# Antibody Fv substitutions against a Strongyloidea phosphoribosyltransferase domain-containing protein

The target was a phosphoribosyltransferase domain-containing protein from Strongyloidea, possibly a single domain of it.

Target sequence: MAHRRVLLLYPVVSTGTTVLKAISALMDSKVEEENIYLTTLFITPHSIKTICKKFPRVTVITSDVTTGVPYSFAMKYFGTD

Starting Fv, numbered sequentially along each chain: VH: EVQLVESGGGLIQPGGSLRLSCAASGLTVSDYSMSWVRQAPGKGLEWVSVILGSGRTYYADSVKGRFTISRDNSKNTLYLQMNSLRAEDTAVYYCARLSIYESSWGQGTLVTVSS VL: DIQMTQSPSSLSASVGDRVTITCQASQDDNLFINWYQQKPGKAPKLLIYDTSTLHTGVPSRFSGSGSGTDFTFTISSLQPEDIATYYCQQYDPYSSTFGQGTRLEIK

Co-folded model of the target and the binder:
């Protein structure tokens, strides 16, 4: 029985590729999908769709769903990942 | 160094049962997802089952309801209970740790289901 | 429930040849694609993971590429020790799917 809850912190999620890999690695290490919480500041609609299709039991918590992350903000603090 | 050693294979008649064992060293079976993968003679690899580190289990449709994956954490051992065996279950059975970055495999154990 | 279609099923080539093997997935679901080498009587060995990343100790003549549903495995200059069967694998935490394999022989 899984009892760990895990908070994944990714301030900016553009393509979702890094997040998909992180979720897969956690599930290899005893973490149940439904106990994974992805927390972001900015996430693209594409990334939400991709993540939720592959891992429908992951909870996504975000400040903003946007088609574009401000370039200067992303490059200065988080990169364009 | 990770080592996985399968045992329990043999000759069995259709409808029979066998339990395969996979003794692990160099990894703790309860910490990772562990899989069984089989290969019929002269054929390709077929994924059979997984037990996640959390303990949740999943099966290929071809074995669902007949096979049960389990583990004994005190013995660091993975099991595959195979019931209602059929000729098409004849294969070498591998114990494996499969992840997005790594794989570790045992040497395999042969199960032959024949009249 | 992703199907992986690998081609060709067998291949014969000379030492030094460039060898290419392909896999096609039935769906594009942001796939994790690995490539394995299996020699007779041995367990599969991971060569490439995540489409194109060489696993530790794997010679640089091996490479992988692809995206979407189409993935390619290449040996740039075939060596005698590369005689084996090669498999693509779509990895998923709940399951995995293997291609049917490509048997590679030296002429």
């Amino acid at each position: 029985m899984a009892h760990r809850r895990v908070l994944l912190l990714y301030p900016v999620v553009s393509t979702g590729t890094t997040v998909l890999k992180a979720i897969s690695a956690l599930m290899d290490s005893k973490v149940e999908e439904e106990n994974i919480y992805l927390t972001t500041l900015f996430i693209t609609p594409h990334s939400i769709k991709t993540i939720c299709k592959k891992f429908p039991r992951v909870t996504v918590i975000t400040s903003d769903v946007t088609t574009g992350v401000p370039y200067s903000f992303a490059m200065k603090y988080f990169g364009t990942d | 160094e990770v080592q996985l050693v399968e045992s329990g294979g043999g000759l069995i008649q259709p409808g029979g049962s066998l339990r395969l064992s996979c003794a692990a060293s160099g990894l703790t079976v309860s910490d990772y997802s562990m899989s069984w993968v089989r290969q019929a003679p002269g054929k390709g690899l077929e994924w059979v089952s997984v037990i996640l580190g959390s303990g949740r289990t999943y099966y290929a449709d071809s074995v669902k309801g007949r096979f049960t994956i389990s583990r004994d954490n005190s013995k660091n051992t993975l099991y595959l209970q195979m019931n209602s065996l059929r000729a098409e279950d004849t294969a070498v059975y591998y114990c494996a740790r499969l992840s997005i970055y790594e794989s570790s495999w045992g040497q395999g154990t042969l199960v032959t289901v024949s009249s | 429930d992703i199907q992986m279609t690998q081609s060709p099923s067998s291949l014969s080539a000379s030492v030094g040849d460039r060898v290419t093997i392909t896999c096609q997935a039935s769906q594009d679901d942001n796939l994790f694609i690995n490539w394995y080498q299996q020699k007779p009587g041995k367990a599969p060995k991971l060569l490439i993971y995540d489409t194109s990343t060489l696993h530790t100790g794997v010679p640089s003549r091996f490479s992988g590429s692809g995206s979407g549903t189409d993935f390619t495995f290449t040996i740039s200059s075939l060596q005698p020790e590369d005689i084996a069967t090669y498999y693509c694998q779509q990895y998923d935490p709940y399951s995995s799917t293997f291609g049917q394999g490509t048997r590679l022989e030296i002429k």

All structures and binding effects described here came from a prediction model, and none was measured experimentally.

## Trial 1: Y to S at VH position 101

Replacing Y with S at VH position 101 was expected to leave binding about the same. In CDR-H3, Y101 had only grazed target K21, and the smaller serine made no lasting contact. The aromatic ring apparently contributed little. The starting design remained the current lead.

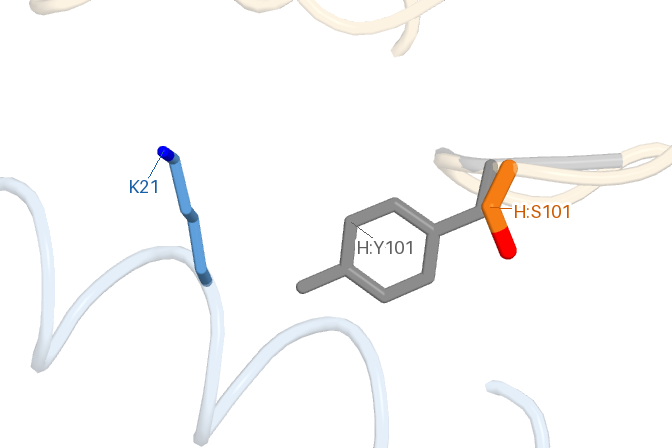
Y to S at VH position 101 beside target K21, with the old side chain in gray, the new one in orange and target residues in blue. Dashes in these pictures mark polar contacts in a single prediction; some don't hold up in repeat predictions, and the text doesn't count them.

## Trial 2: Y to R at VL position 94

The substitution of Y to R at VL position 94 was expected to help binding. This CDR-L3 tyrosine had packed against target M27 and E33 and hydrogen-bonded to E33. Arginine kept the M27 contact, added packing on target F55, formed a salt bridge with E33 and hydrogen-bonded to the backbone of target K54. VH S33 also gained a hydrogen bond to the backbone of target D28.

Arginine probably suited the site because its long stem could lie against nonpolar residues while its charged tip met an acid and a backbone carbonyl. The variant became the current lead.

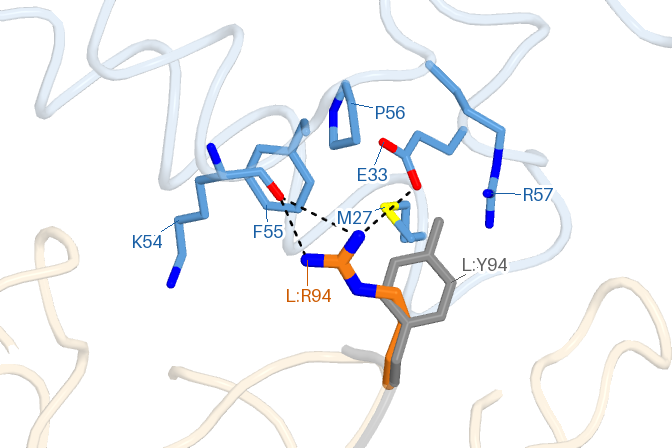
Y to R at VL position 94, with target M27, E33, K54 and F55.

## Trial 3: S to G at VH position 33

Changing S to G at VH position 33 was also expected to help. In CDR-H1, S33 had packed on target D28 and bonded to its backbone through both side chain and main chain. Glycine kept the backbone pairing and made a further hydrogen bond to D28 from its own backbone.

In CDR-H2, VH G53 gained a backbone pairing with target D28, and VH S54 gained one with target S29. S54 also shifted its packing from target E32 to K30, while VL P93 lost contact with target F55. Removing the serine side chain may have let both VH loops settle closer to the target's main chain. G33 was carried into the current lead.

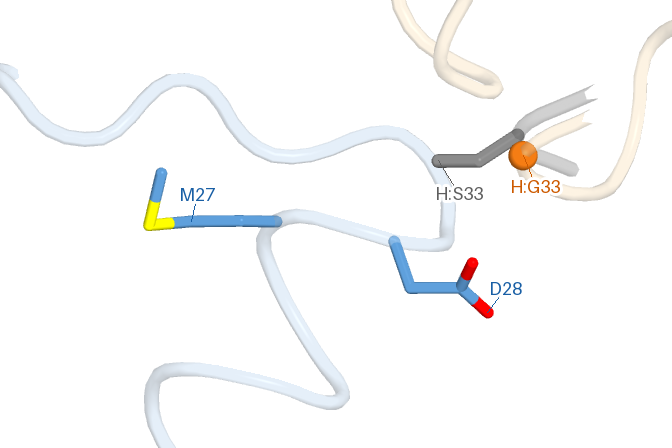
S to G at VH position 33, with target M27 and D28.

## Trial 4: I to V at VH position 100 and R to Y at VL position 94

Together, I to V at VH position 100 and R to Y at VL position 94 were expected to hurt binding severely. I100 had packed on target K21 and S24, whereas the shorter valine reached only S24. Y94 retained M27 packing and a hydrogen bond to target E33, but gave up the salt bridge, the F55 contact and the bond to the K54 backbone.

Elsewhere, VL D29 lost its salt bridge with target K53, although VH S54 regained target E32 and VL P93 regained F55. Trial 2 suggested that losing arginine accounted for some of the decline, but valine's share was unknown. Neither substitution was kept.

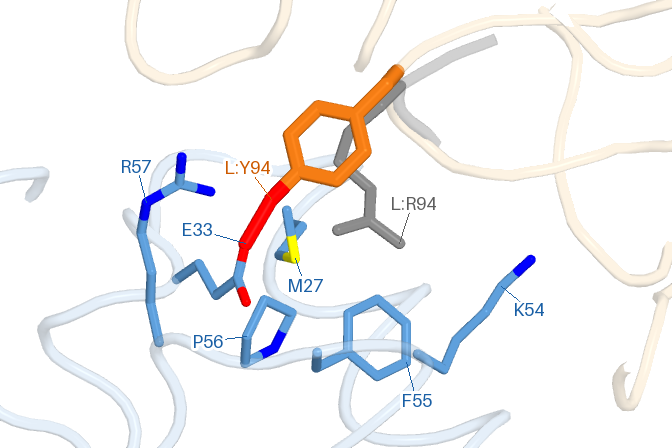
R to Y at VL position 94, with target M27, E33, K54 and F55.

## Trial 5: S to Y at VH position 30

With S changed to Y at VH position 30, no appreciable effect on binding was expected. Serine had made only glancing contact with target K30. Tyrosine hydrogen-bonded to K30 through its backbone, an interaction that needs no aromatic ring, and VL D29 gained packing on target K53. These additions brought no clear benefit, and the current lead stood.

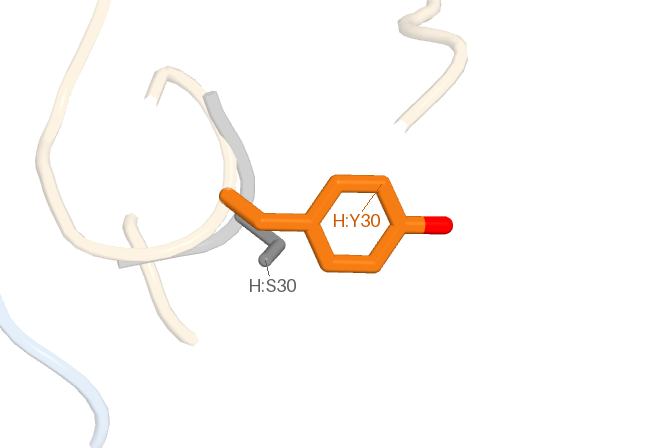
S to Y at VH position 30, with no target residue near enough to be drawn.

## Trial 6: Q to Y at VL position 27

Q to Y at VL position 27 was expected neither to help nor to hurt. Neither residue held a steady contact with the target from this CDR-L1 position. Nearby, VL D29 lost its salt bridge with target K53 and gained packing on target K54, so that bridge seemed dispensable or replaceable in this setting. The current lead was unchanged.

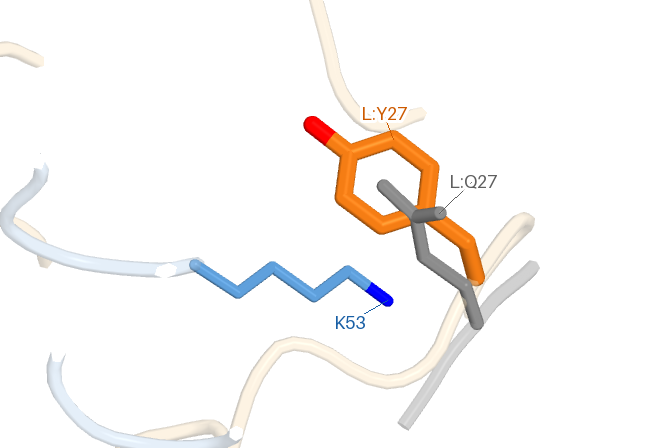
Q to Y at VL position 27, with target K53.

## Trial 7: G to D at VH position 53 and F to V at VL position 32

The combination of G to D at VH position 53 and F to V at VL position 32 was expected to hurt greatly. G53 had paired with the backbone of target D28 and S29, and F32 in CDR-L1 had packed on target L20, K21 and K54. The variant could not be placed reliably on the target, so its contacts were unknown.

Aspartate might have crowded the backbone pairing and brought negative charge near target D28, while valine offered much less packing surface than phenylalanine. The two effects could not be separated, and both substitutions were dropped.

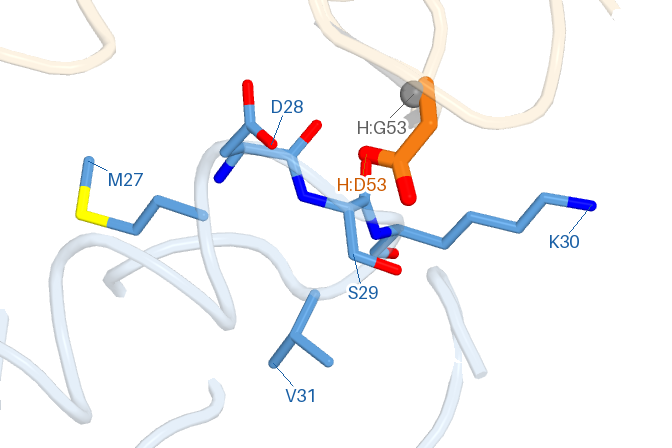
G to D at VH position 53, with the variant laid onto the earlier design's pose beside target D28, S29, K30 and V31.

## Trial 8: G to Y at VH position 53

On its own, G to Y at VH position 53 was expected to hurt by a large margin. Tyrosine packed on target K30 and V31 and hydrogen-bonded to the K30 backbone, but the pose shifted and glycine's pairing with target D28 and S29 disappeared. VH G33 lost its bonds to D28, and VH S54 lost its bond to S29.

New contacts from VH S54 to target E32, and from VH I100 to target A25 and D28, did not compensate. The close backbone fit probably left little room for a side chain at position 53, a reading also consistent with trial 7. The current lead kept glycine.

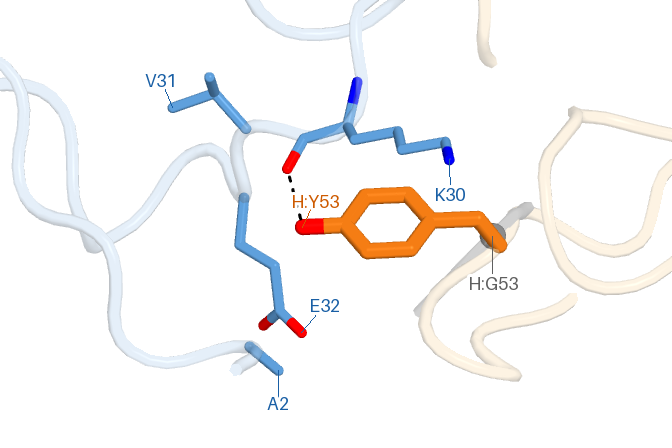
G to Y at VH position 53, with the old binder laid onto the new pose beside target A2, K30, V31 and E32.

## Trial 9: E to D at VH position 102 and F to W at VL position 32

Pairing E to D at VH position 102 with F to W at VL position 32 was expected to help. Position 102 in CDR-H3 had no stable target contact with either acid. W32 preserved the packing on target L20, K21 and K54 and extended it to S24 and F55. VL D28 and VL N30 gained hydrogen bonds from their backbones to target K53 and K54, respectively, while VH I100 lost contact with target S24.

The larger indole ring plausibly covered more of the surface formed by these helix and loop residues, including the nonpolar lysine stems. The contacts pointed toward tryptophan, although neither substitution was tested alone. Both entered the current lead.

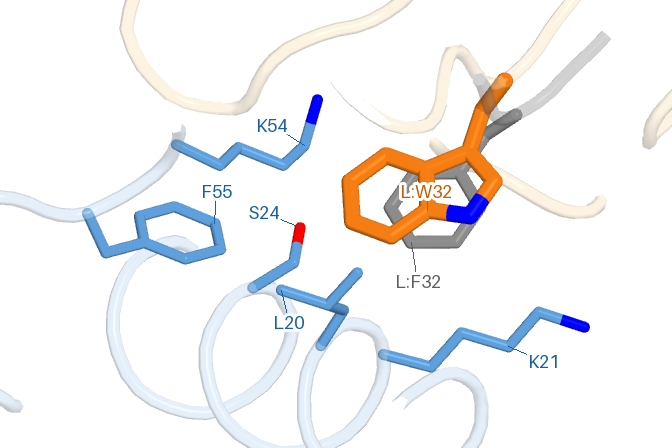
F to W at VL position 32, with target L20, K21, S24, K54 and F55.

## Trial 10: I to V at VH position 100 and W to F at VL position 32

Introducing I to V at VH position 100 alongside W to F at VL position 32 was expected to hurt badly. Valine lost the packing on target K21 and merely brushed S24. Phenylalanine held target L20 and K21 but not S24, K54 or F55, and VH S54 gained packing on target E32.

Shrinking both side chains probably left this patch poorly covered. As in trial 4, valine accompanied the reversal of an earlier substitution, so its own cost remained unresolved. The current lead was retained.

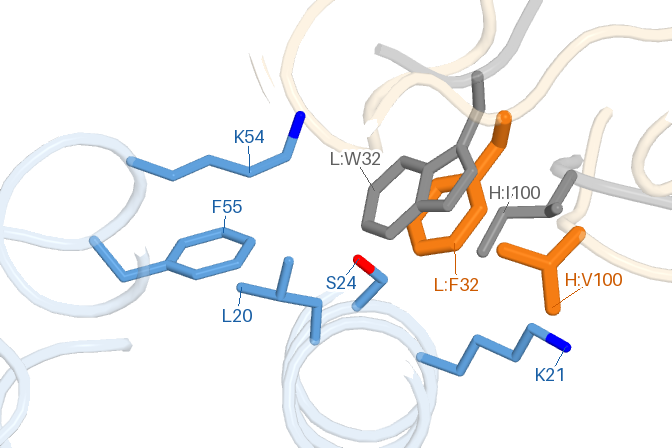
W to F at VL position 32 and I to V at VH position 100, with target L20, K21, S24, K54 and F55.

## Trial 11: S to F at VH position 30 and I to L at VH position 100

Little change in binding was expected from S to F at VH position 30 combined with I to L at VH position 100. F30, like serine, scarcely reached target K30. L100 packed on target K21 as isoleucine had, in keeping with their similar size and nonpolar character. The pair was not carried forward.

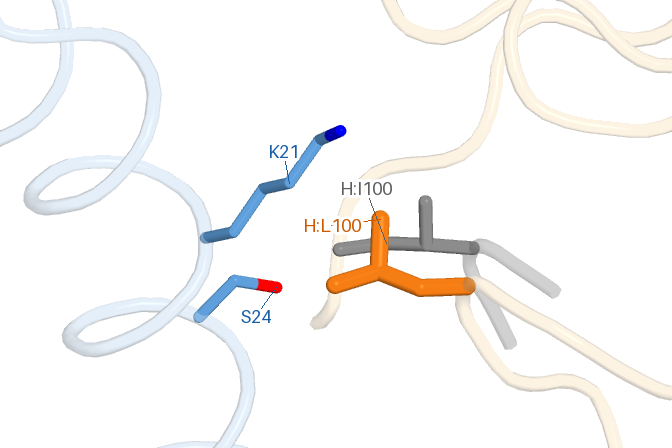
I to L at VH position 100, with target K21 and S24.

## Trial 12: G to R at VH position 33 and R to S at VH position 56

G to R at VH position 33, made with R to S at VH position 56, was expected to hurt heavily. G33 had bonded to target D28 through its backbone. R56 in CDR-H2 had formed salt bridges with target E32 and E34, despite lying near the like charge of target R57. No trustworthy pose emerged for the variant.

Arginine at position 33 may have been too bulky, even beside an acidic partner, and serine at position 56 could not supply salt bridges. Either or both could have been responsible, and the current lead stayed in place.

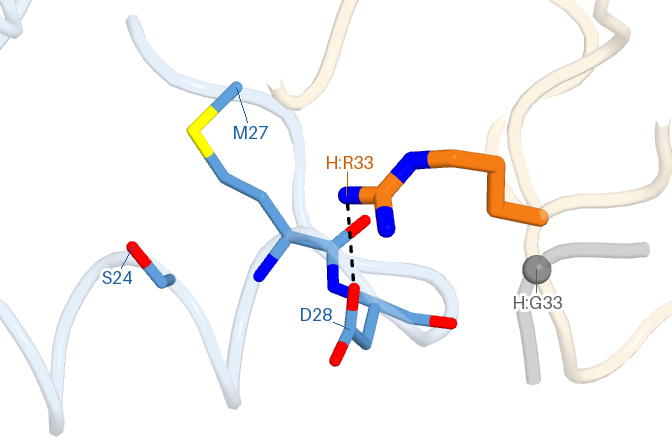
G to R at VH position 33, with target S24, M27 and D28.

## Trial 13: I to L at VH position 100

Alone, I to L at VH position 100 was expected to be neutral. Leucine again reproduced the packing on target K21, suggesting that the exact branching of this side chain mattered little. The current lead kept isoleucine.

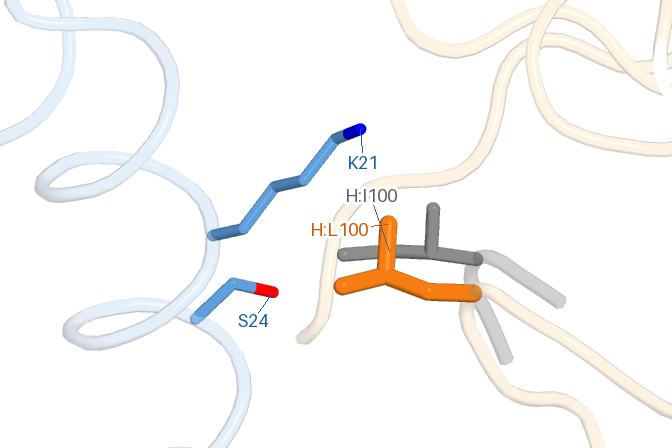
I to L at VH position 100, with target K21 and S24.

## Trial 14: S to F at VH position 30

S to F at VH position 30 was likewise expected to make little difference by itself. Contact with target K30 remained marginal, although neighboring VH D31 gained packing on that lysine. Serine, tyrosine and phenylalanine had all fared similarly, as would suit a position at the interface's edge. The substitution was not adopted.

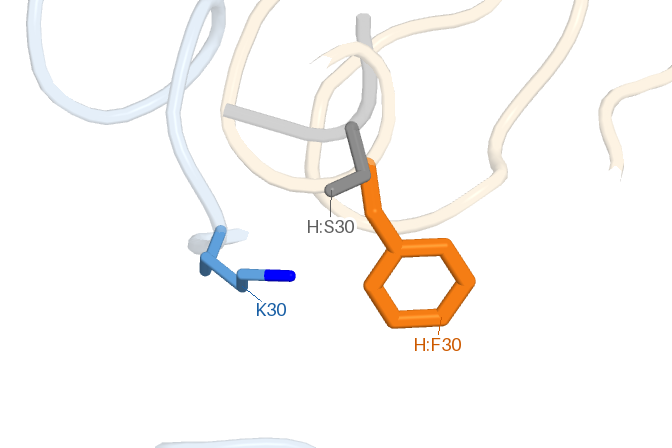
S to F at VH position 30, with target K30.

## Trial 15: I to Q at VH position 100

After I to Q at VH position 100, expected binding stayed roughly level. Glutamine preserved the packing on target K21 and added hydrogen bonds to the K21 backbone and to target S24. VL P93 gained packing on target D28, while VL D28 lost its bond to target K53.

The new hydrogen bonds may only have repaid the cost of removing water from the amide. Isoleucine, leucine and glutamine all reached K21, which suggested that reach mattered more than polarity here. The current lead did not change.

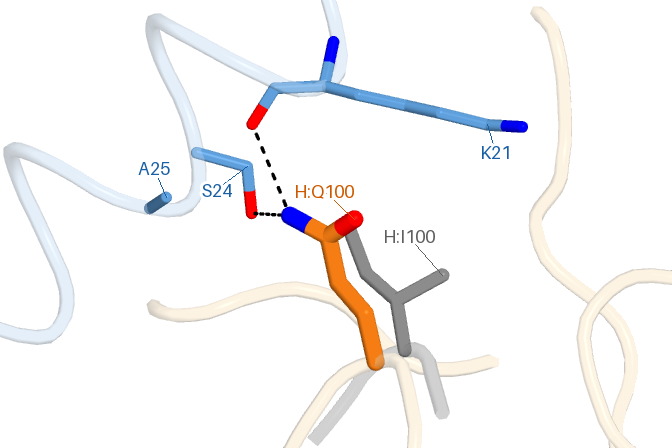
I to Q at VH position 100, with target K21, S24 and A25.

## Trial 16: Y to G at VH position 32 and D to E at VL position 29

Y to G at VH position 32 together with D to E at VL position 29 was expected to hurt. Y32 had packed on target D28, whereas glycine only skimmed D28 and S29. VL D29 had made a salt bridge with target K53 and a hydrogen bond from its backbone to target K54, but the longer glutamate only packed on K53.

VH R97 also lost its salt bridge with target D28, and VL D28 lost its bond to K53. Contacts had thinned in both chains, so neither substitution could be singled out. Both were discarded.

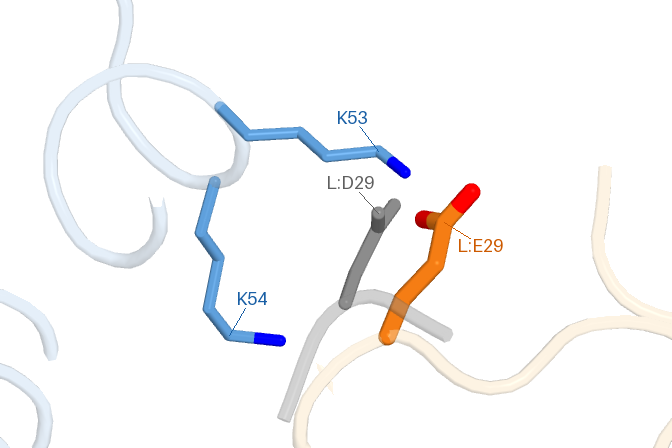
D to E at VL position 29, with target K53 and K54.

## The best design

The best design came from trial 9. It carried S to G at position 33 and E to D at position 102 in VH, with F to W at position 32 and Y to R at position 94 in VL. It was predicted to bind far better than the starting Fv, with moderate confidence in the modelled interface.

Its sequence: VH: EVQLVESGGGLIQPGGSLRLSCAASGLTVSDYGMSWVRQAPGKGLEWVSVILGSGRTYYADSVKGRFTISRDNSKNTLYLQMNSLRAEDTAVYYCARLSIYDSSWGQGTLVTVSS VL: DIQMTQSPSSLSASVGDRVTITCQASQDDNLWINWYQQKPGKAPKLLIYDTSTLHTGVPSRFSGSGSGTDFTFTISSLQPEDIATYYCQQYDPRSSTFGQGTRLEIK

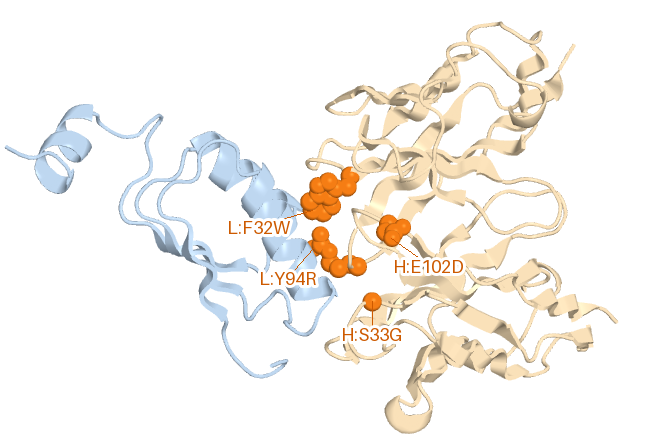
The whole final complex, with the target in pale blue, the binder in pale orange and side chains that differ from the start as orange spheres.

## What the predictions favored at this target

The predictions favored a close backbone fit along target D28 and S29, with glycine at VH positions 33 and 53. VH Y32 and R97 supported that region by packing on and charge-pairing with target D28.

In VL, the preferred design placed a broad aromatic, W32, over target L20, K21, S24, K54 and F55, with P93 against S24 and M27. Position 94 favored arginine, which combined packing on target M27 and F55 with a salt bridge to E33. At VH position 100, isoleucine, leucine and glutamine all served to reach target K21.

Complementary charges completed the modelled interface, although most were not tested individually. VH D31 met target K30, VH R56 met target E32 and E34, and VL D29, D50 and D92 met target K53, K21 and K54, respectively.

The clearest thing to avoid was bulk at VH position 53. Combined substitutions also argued, less directly, against a large residue at VH 33, smaller residues at VH 32, VH 100 or VL 32, and loss of the charge at VH 56. The substitutions tried at VH 30, VH 101 and VL 27 offered no predicted gain.